# Nanobody mutations against a lamin tail domain-containing protein

Target, a lamin tail domain-containing protein from Halobacteriales: MTNDQERVHPTTLVLDEIHENPADRDAHHLNEEFVAFENDGPLPLAIGGWTVADESGAEYRFPKGTSLEAGERLVLRSGSGTDTDSTLYWSASEPVWANPGDTVVVRDAEGRVRIRESYNE

Starting nanobody, numbered sequentially along its chain: QVQLQESGGGLVQSGGSLRLSCAASRNISDFSMLGWYRQAPGNQRELVASINSYGRIKYVDSVKGRFTISRDIAENTVYLQMNSLNPEDTAVYYCKGRIIYIDSTHRYWGKGTQVTVSS

Predicted complex (target, then binder):
């Protein structure tokens, strides 16, 4: 029997790393918590307006104009900082990625699920 | 059920060569990425080499020119040819695979194979 849950739509964006941190309970350590993405495809990928969310609904939106060249990697850190071409900052006030486990959901600018990946189950 | 099984590790003298194999329990063309990671004592696991379904190959800088990743679809196996080995290459080497399913992305790890490079 098929489930009515949203399907994952194909994309070359992949979740390369998930780093949750049990000690990261304040703003000074939030940047030790991060997720890393990579464009696995042969062509540049525009991800402006795409969102990254956890199971609880905390949401980060990629800035307009964000793109990844073929093979390029992009790190999203949970804390605060100044964005660069390779590192973006969520500016969360508390940890996003639960240590016992969580699900990372990435949606494109039209709201379609492009990544759904669980860890530490 | 997906399983990855490494083999080919062992003890080798500095300057020598080893070929690691990773056998998959399913068609390796089903993987969006297959690759090799390594972990030395006291260090985090690091990428060594990977190949994706589009044929893109990546290497960590310290192994470029010495290591070659390849795959054999008929044998469902991915290989790591390691030449000009030095003691800093000593580590447990792990095979990793990624499969994108209709509703999720899953990652699979092998159990690892020890590579020890002696002077």
């Amino acid at each position: 029997m098929t489930n009515d849950q949203e399907r994952v739509h194909p994309t070359t964006l992949v979740l390369d790393e998930i780093h949750e941190n049990p000690a990261d309970r304040d703003a000074h350590h939030l940047n030790e918590e991060f997720v890393a993405f990579e464009n696995d495809g042969p062509l540049p990928l525009a991800i402006g307006g795409w969102t990254v969310a956890d199971e609880s609904g905390a949401e980060y939106r990629f800035p307009k104009g964000t793109s990844l060249e073929a093979g390029e990697r992009l790190v999203l850190r949970s804390g605060s900082g100044t964005d660069t071409d390779s590192t973006l900052y969520w500016s969360a006030s508390e940890p996003v990625w639960a240590n016992p486990g969580d699900t990372v959901v990435v949606r494109d600018a039209e709201g379609r699920v492009r990544i759904r990946e669980s860890y530490n189950e | 059920q997906v399983q990855l099984q490494e083999s080919g590790g062992g003890l080798v003298q500095s300057g020598g060569s080893l070929r690691l194999s990773c056998a998959a329990s399913r068609n390796i063309s089903d993987f969006s990425m297959l690759g090799w990671y390594r972990q030395a004592p006291g260090n985090q696991r690091e990428l060594v080499a990977s190949i994706n379904s589009y044929g893109r190959i990546k290497y960590v800088d310290s192994v470029k020119g010495r290591f070659t990743i390849s795959r054999d679809i008929a044998e469902n196996t991915v290989y790591l040819q390691m030449n000009s080995l030095n003691p800093e290459d000593t580590a447990v080497y792990y095979c990793k695979g990624r499969i994108i399913y209709i509703d999720s992305t899953h990652r699979y790890w092998g159990k690892g194979t020890q590579v020890t490079v002696s002077s």

Every structure here is computed, and every verdict on binding comes from a prediction rather than a measurement.

## Arg98 to Lys, Asp103 to Asn, Arg107 to Phe

What happens when these CDR3 residues change together? The nanobody's Arg98 and Arg107 form salt bridges with target Asp40 and Glu117 respectively, while Asp103's backbone hydrogen-bonds to target Arg116.

The result is a predicted loss, so the starting design remains the incumbent. No reliable pose emerges. Phenylalanine cannot pair with a carboxylate, which may contribute.

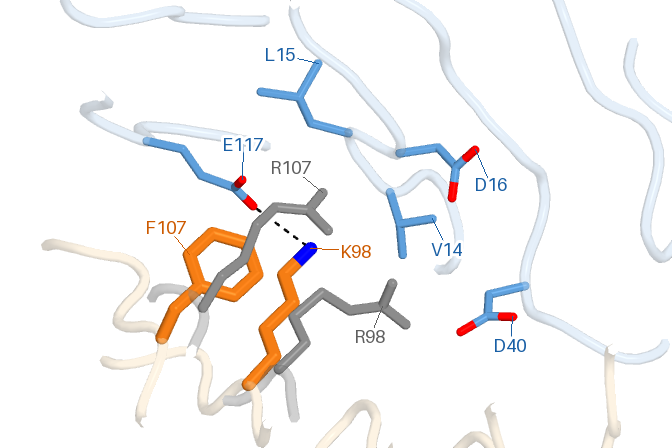
Arg107 to Phe and Arg98 to Lys near target Asp16, Asp40 and Glu117, with old side chains gray, new ones orange and target residues blue. Each close-up shows one of several predicted models, with close polar atoms joined by dashes; the description keeps to bonds found in a majority of the models.

## Arg56 to Ile, Lys58 to Asp, Ile102 to Leu

How does a less positive CDR2 fare, alongside a CDR3 swap? Arg56 lies against target Ala70 and Gly71, Lys58 pairs with target Glu38, and Ile102 bonds to target Val8, backbone to backbone.

A predicted gain makes this candidate the incumbent. Ile56 rests on Ala70, Asp58 meets Gly71, and Leu102 finds no lasting partner. The nanobody's Arg98 picks up Glu38 and its Leu47 reaches target Arg73, so the benefit may come from resettling of the interface.

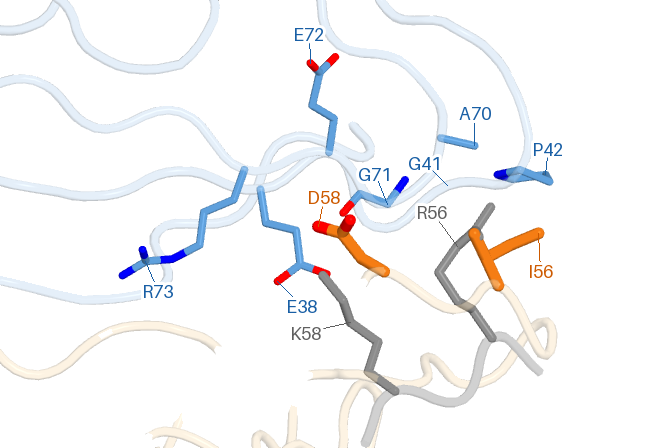
Arg56 to Ile and Lys58 to Asp near target Glu38, Ala70 and Gly71.

## Asp103 to Gly

Does Asp103 matter, now that it has no consistent contact with the target?

Its replacement causes a large predicted loss and is dropped. The candidate cannot be placed reliably, and the contacts do not explain why. Glycine may loosen CDR3 in this setting.

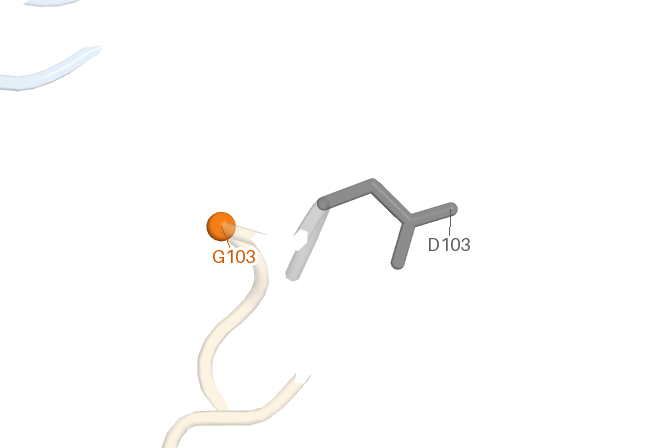
Asp103 to Gly, overlaid on the incumbent's pose, with no target residue close enough to draw.

## Asp58 to Glu, Arg98 to Gln, Thr105 to Ile

What follows from a longer acid, a neutral amide and a greasier side chain? Asp58 touches target Gly71, Arg98 pairs with target Asp16, Glu38 and Asp40, and Thr105 grazes target Glu117.

The predicted loss is large, and the incumbent stays. The pose is uncertain, plausibly because glutamine leaves that acidic cluster without its counter-charge.

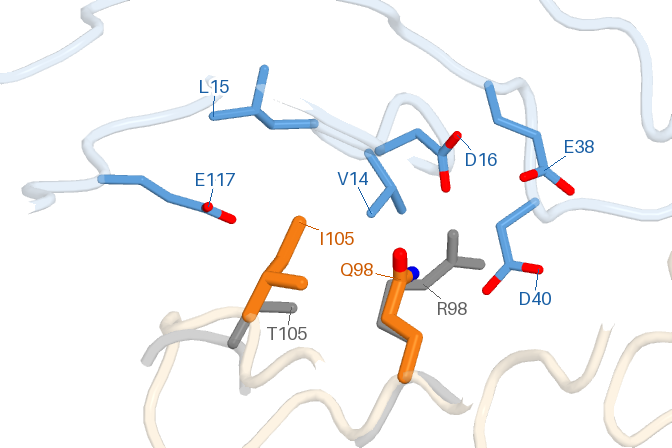
Arg98 to Gln and Thr105 to Ile, overlaid on the incumbent's pose near target Asp16, Glu38, Asp40 and Glu117.

## Asn52 to Ala, Tyr54 to Gly, Asp58 to Arg

How does CDR2 respond to two smaller residues and a charge reversal? Asn52 hydrogen-bonds to the backbone of target Asp40, Tyr54 covers target Gly41 and Pro42, and Asp58 adjoins target Gly71.

This candidate falls away with a large predicted loss. No dependable pose is found; removing the ring that covers Pro42 is one possible cause.

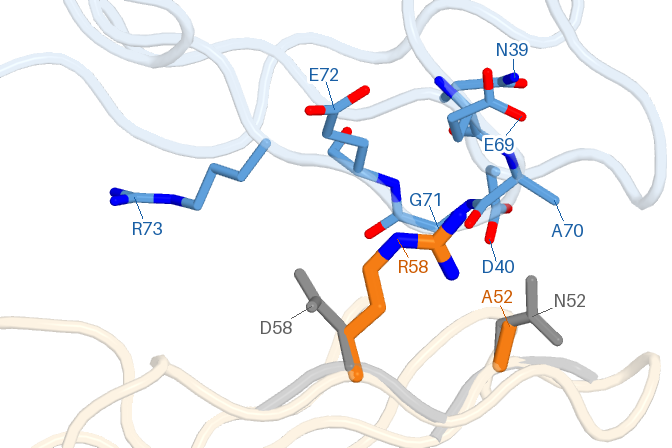
Asp58 to Arg and Asn52 to Ala, overlaid on the incumbent's pose near target Asp40, Gly71 and Arg73.

## Asp58 to Lys, Ile100 to Arg, Asp103 to Gly

What does added positive charge do alongside glycine at 103? Asp58 touches target Gly71, Ile100 only brushes target Val14 and Asp40, and Asp103 has no regular partner.

Together they yield a predicted gain and are carried forward. Lys58 stays against Gly71, Arg100 lies along Val14 and forms a salt bridge with Asp40, and Gly103 bonds to target Arg116 through their backbones. Better charge matching is a likely reason. Glycine alone was costly, so its effect appears to depend on context.

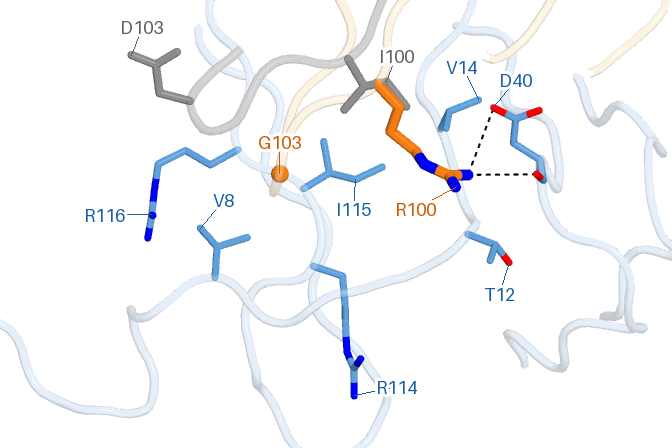
Ile100 to Arg and Asp103 to Gly near target Val14, Asp40 and Arg116.

## Arg98 to Tyr, Leu102 to Tyr, Arg107 to Leu

Can aromatic and aliphatic side chains serve here? Arg98 engages the target's acidic cluster, Leu102 now rests on target Val8 and Pro10, and Arg107 pairs with target Glu117.

A large predicted loss leaves the incumbent in place. The pose is unreliable, perhaps because two positive charges vanish opposite an acidic surface.

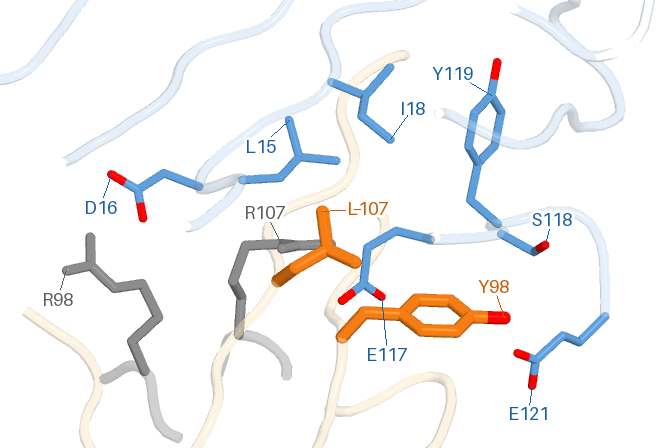
Arg107 to Leu and Arg98 to Tyr, with target Leu15, Asp16 and Glu117.

## Asn52 to Ser, Tyr54 to Arg, Leu102 to Thr

What if these positions all carry polar replacements? Asn52 skims target Asp40, Tyr54 covers target Gly41 and Pro42, and Leu102 meets target Val8 and Pro10.

The candidate is discarded after a large predicted loss. It has no convincing placement. Arginine and threonine probably suit the proline-bearing patches less well than a ring and a leucine.

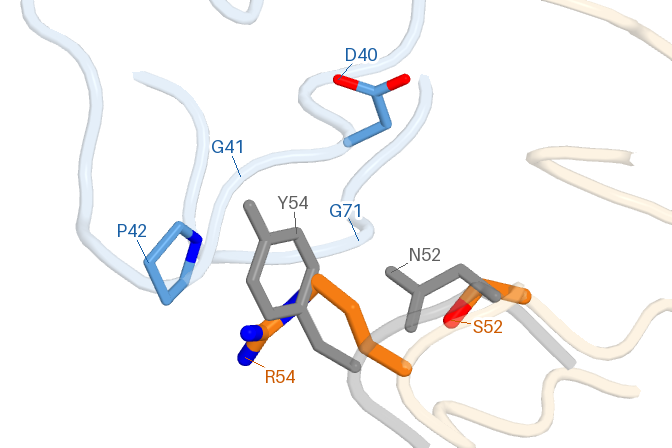
Tyr54 to Arg and Asn52 to Ser near target Asp40, Gly41 and Pro42.

## Ser32 to Gly, Arg100 to Leu, Leu102 to Ile

How much rides on the polar groups around target Asp40? Ser32, in CDR1, hydrogen-bonds to it and Arg100 forms a salt bridge with it, while Leu102 lies against target Val8 and Pro10.

The incumbent holds, as these mutations bring a predicted loss. Ile102 keeps leucine's contacts and Leu100 still meets target Val14, but Gly32 hardly reaches Asp40. The missing bonds to that acid are the likely cost.

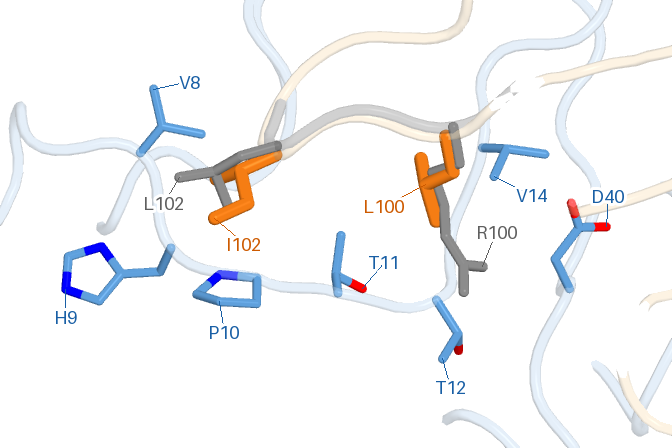
Arg100 to Leu and Leu102 to Ile near target Val8, Pro10, Val14 and Asp40.

## Tyr54 to Leu, Arg100 to Gln, Thr105 to Pro

What comes of exchanging a ring, a charge and a backbone donor? Tyr54 covers target Gly41 and Pro42, Arg100 pairs with target Asp40, and Thr105's backbone bonds to target Glu117.

A large predicted loss rules the candidate out. Its pose is unresolved. Glutamine cannot make the salt bridge and proline lacks a backbone NH, so several causes are possible.

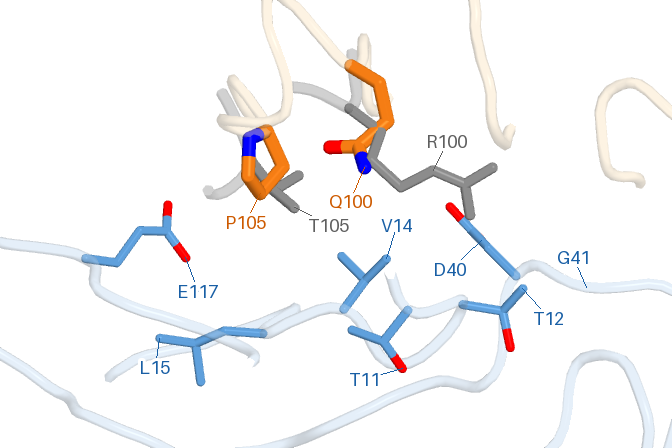
Arg100 to Gln and Thr105 to Pro near target Val14, Asp40 and Glu117.

## Ser32 to Ala, Arg98 to Lys, Thr105 to Ser

How do conservative swaps fare? Ser32 bonds to target Asp40, Arg98 pairs with target Asp16, Glu38 and Asp40, and Thr105's backbone bonds to target Glu117.

They amount to a predicted loss and are not kept. Ser105 retains its bond and adds one to the backbone of target Leu15. However, Ala32 only grazes Asp40, and Lys98 reaches just Asp16 and Glu38. Arginine's broad guanidinium group probably spans the cluster better.

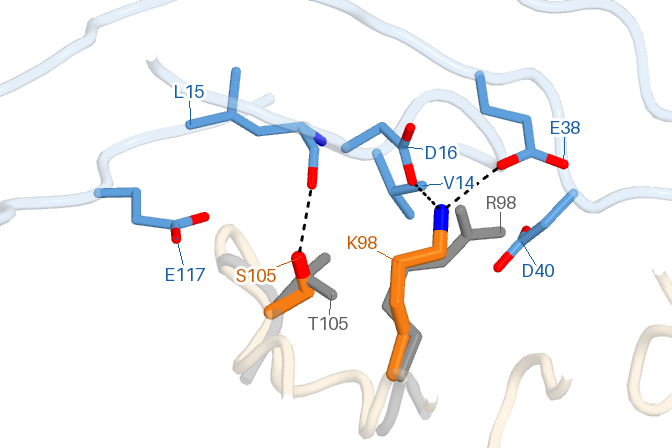
Arg98 to Lys and Thr105 to Ser near target Asp16, Glu38, Asp40 and Glu117.

## Ile56 to Leu, Arg98 to Gln, Ser104 to Ile

What happens with a neutral residue at 98 and aliphatic swaps elsewhere? Ile56 touches target Ala70, Arg98 faces the target's acidic cluster, and Ser104 lies against target Glu117.

The incumbent survives, with a large predicted loss for the candidate. No trustworthy pose appears, and the missing charge at 98 is again a suspect.

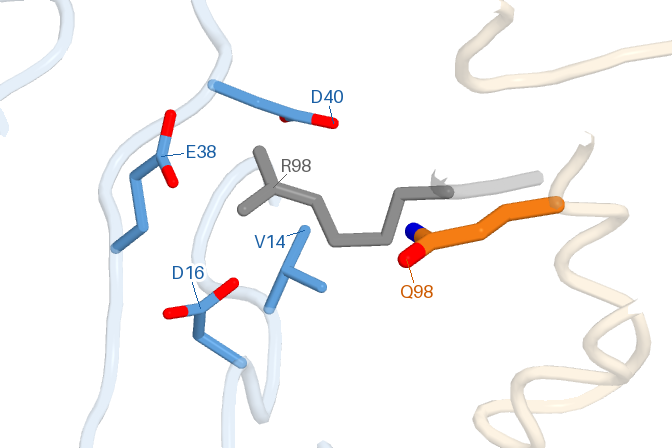
Arg98 to Gln near target Val14, Asp16, Glu38 and Asp40.

## Arg107 to Lys

Does the kind of positive side chain matter here? Arg107 hydrogen-bonds to the backbone of target Leu15, rests on target Asp16 and pairs with target Glu117.

Lysine delivers a predicted gain and joins the incumbent. It preserves all those contacts, while the nanobody's Thr105 newly touches target Val14 and bonds to Leu15's backbone. The smaller charged tip may let CDR3 sit closer.

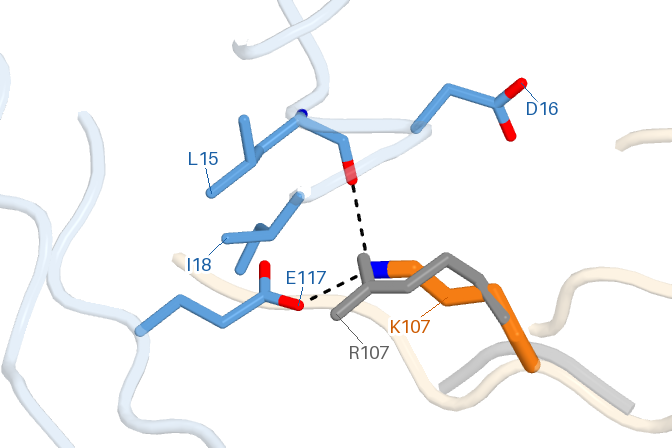
Arg107 to Lys near target Leu15, Asp16 and Glu117.

## Tyr54 to Ile, Lys96 to Gly, Arg98 to Lys

What is the effect of trimming these side chains? Tyr54 covers target Gly41 and Pro42, Lys96 forms a salt bridge with target Asp16, and Arg98 spans the target's acidic cluster.

The outcome is a large predicted loss, leaving the incumbent unchanged. The placement is uncertain. An earlier Lys98 candidate kept a pose, which suggests that the mutations at 54 or 96 add to the damage.

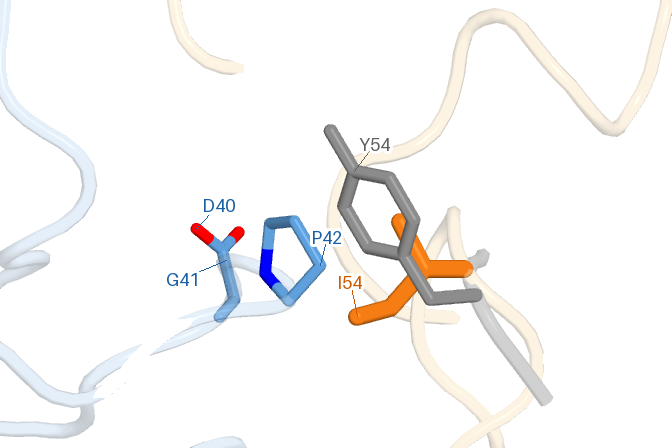
Tyr54 to Ile near target Asp40, Gly41 and Pro42.

## Thr105 to Lys

How does another positive charge fare near target Glu117? Thr105 bonds to that residue through its backbone, touches target Val14 and hydrogen-bonds to the backbone of target Leu15.

This mutation alone produces a large predicted loss and is rejected. Lys105 holds no lasting contact, and the nanobody's Arg100 slips off Val14. The site seems too snug for a long side chain.

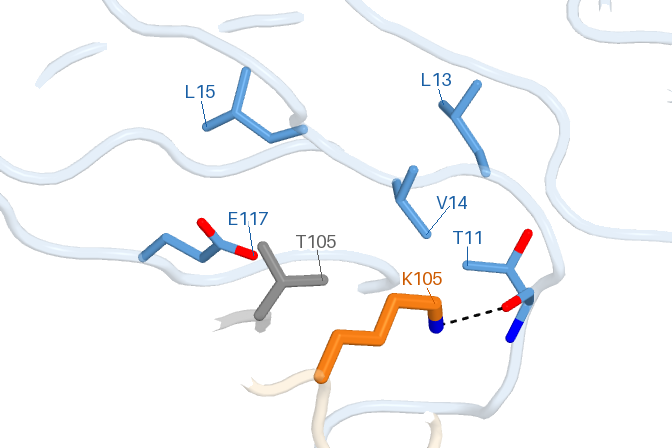
Thr105 to Lys near target Val14, Leu15 and Glu117.

## Arg98 to Tyr, Leu102 to Phe, Gly103 to Gln

What do two rings and an amide do in CDR3? Arg98 pairs with the target's acids, Leu102 meets target Val8 and Pro10, and Gly103 bonds to the backbone of target Arg116.

They incur a large predicted loss, and the incumbent stands. No credible pose results. Tyrosine cannot replace arginine's salt bridges, and added bulk may also disturb the loop.

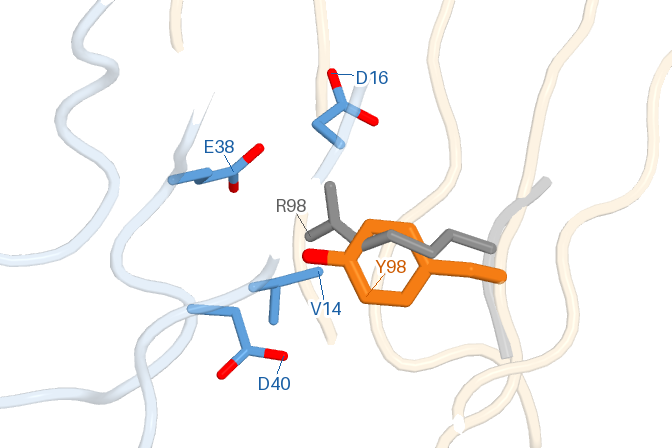
Arg98 to Tyr near target Val14, Asp16, Glu38 and Asp40.

## Asn52 to Ser, Leu102 to Pro, Lys107 to Gly

How does the interface respond to smaller residues here? Asn52 brushes target Asp40 and Gly71, Leu102 rests on target Val8 and Pro10, and Lys107 contacts target Leu15, Asp16 and Glu117.

With a large predicted loss, the candidate is set aside. None of the new residues keeps a consistent contact. Glycine forfeits the salt bridge, and proline may reshape CDR3.

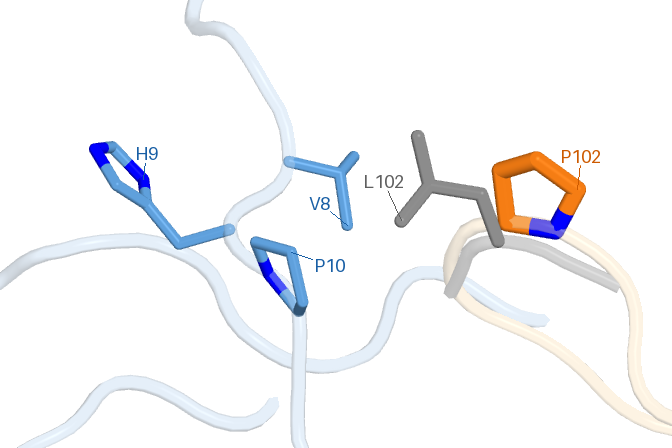
Leu102 to Pro near target Val8, His9 and Pro10.

## What does this target want from a binder?

The best design carries Arg56 to Ile, Ile100 to Arg, Ile102 to Leu, Asp103 to Gly and Arg107 to Lys, with position 58 back at lysine. It shows a large predicted gain over the start and a confidently modelled interface.

Final nanobody: QVQLQESGGGLVQSGGSLRLSCAASRNISDFSMLGWYRQAPGNQRELVASINSYGIIKYVDSVKGRFTISRDIAENTVYLQMNSLNPEDTAVYYCKGRIRYLGSTHKYWGKGTQVTVSS

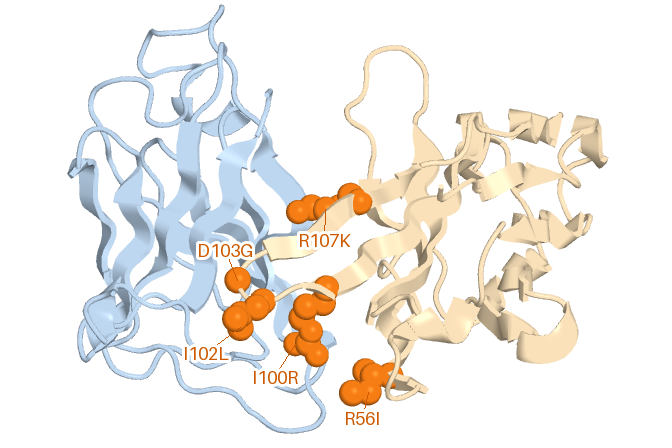
The final complex, with the target pale blue, the nanobody pale orange and side chains that differ from the start as orange spheres.

The predictions favor well-placed positive charges in CDR3: Lys96 at target Asp16, Arg98 across target Asp16, Glu38 and Asp40, Arg100 at Asp40, and lysine over arginine at 107, facing target Glu117. The nanobody's Ser32 and framework Tyr37 add hydrogen bonds to the acidic surface.

Around these, they favor the nanobody's Tyr54 over target Gly41 and Pro42, Ile56 against target Ala70, and an aliphatic residue at 102 against target Val8 and Pro10. Compact Gly103 and Thr105 support backbone bonds to target Arg116 and Glu117, though the glycine appears only in a successful combination and is a predicted loss when introduced alone.

They disfavor lysine at 105, stripping charge from 96, 98, 100 or 107, and replacing Arg98 or Tyr54. Of these warnings, only the one at 105 rests on a mutation tested by itself.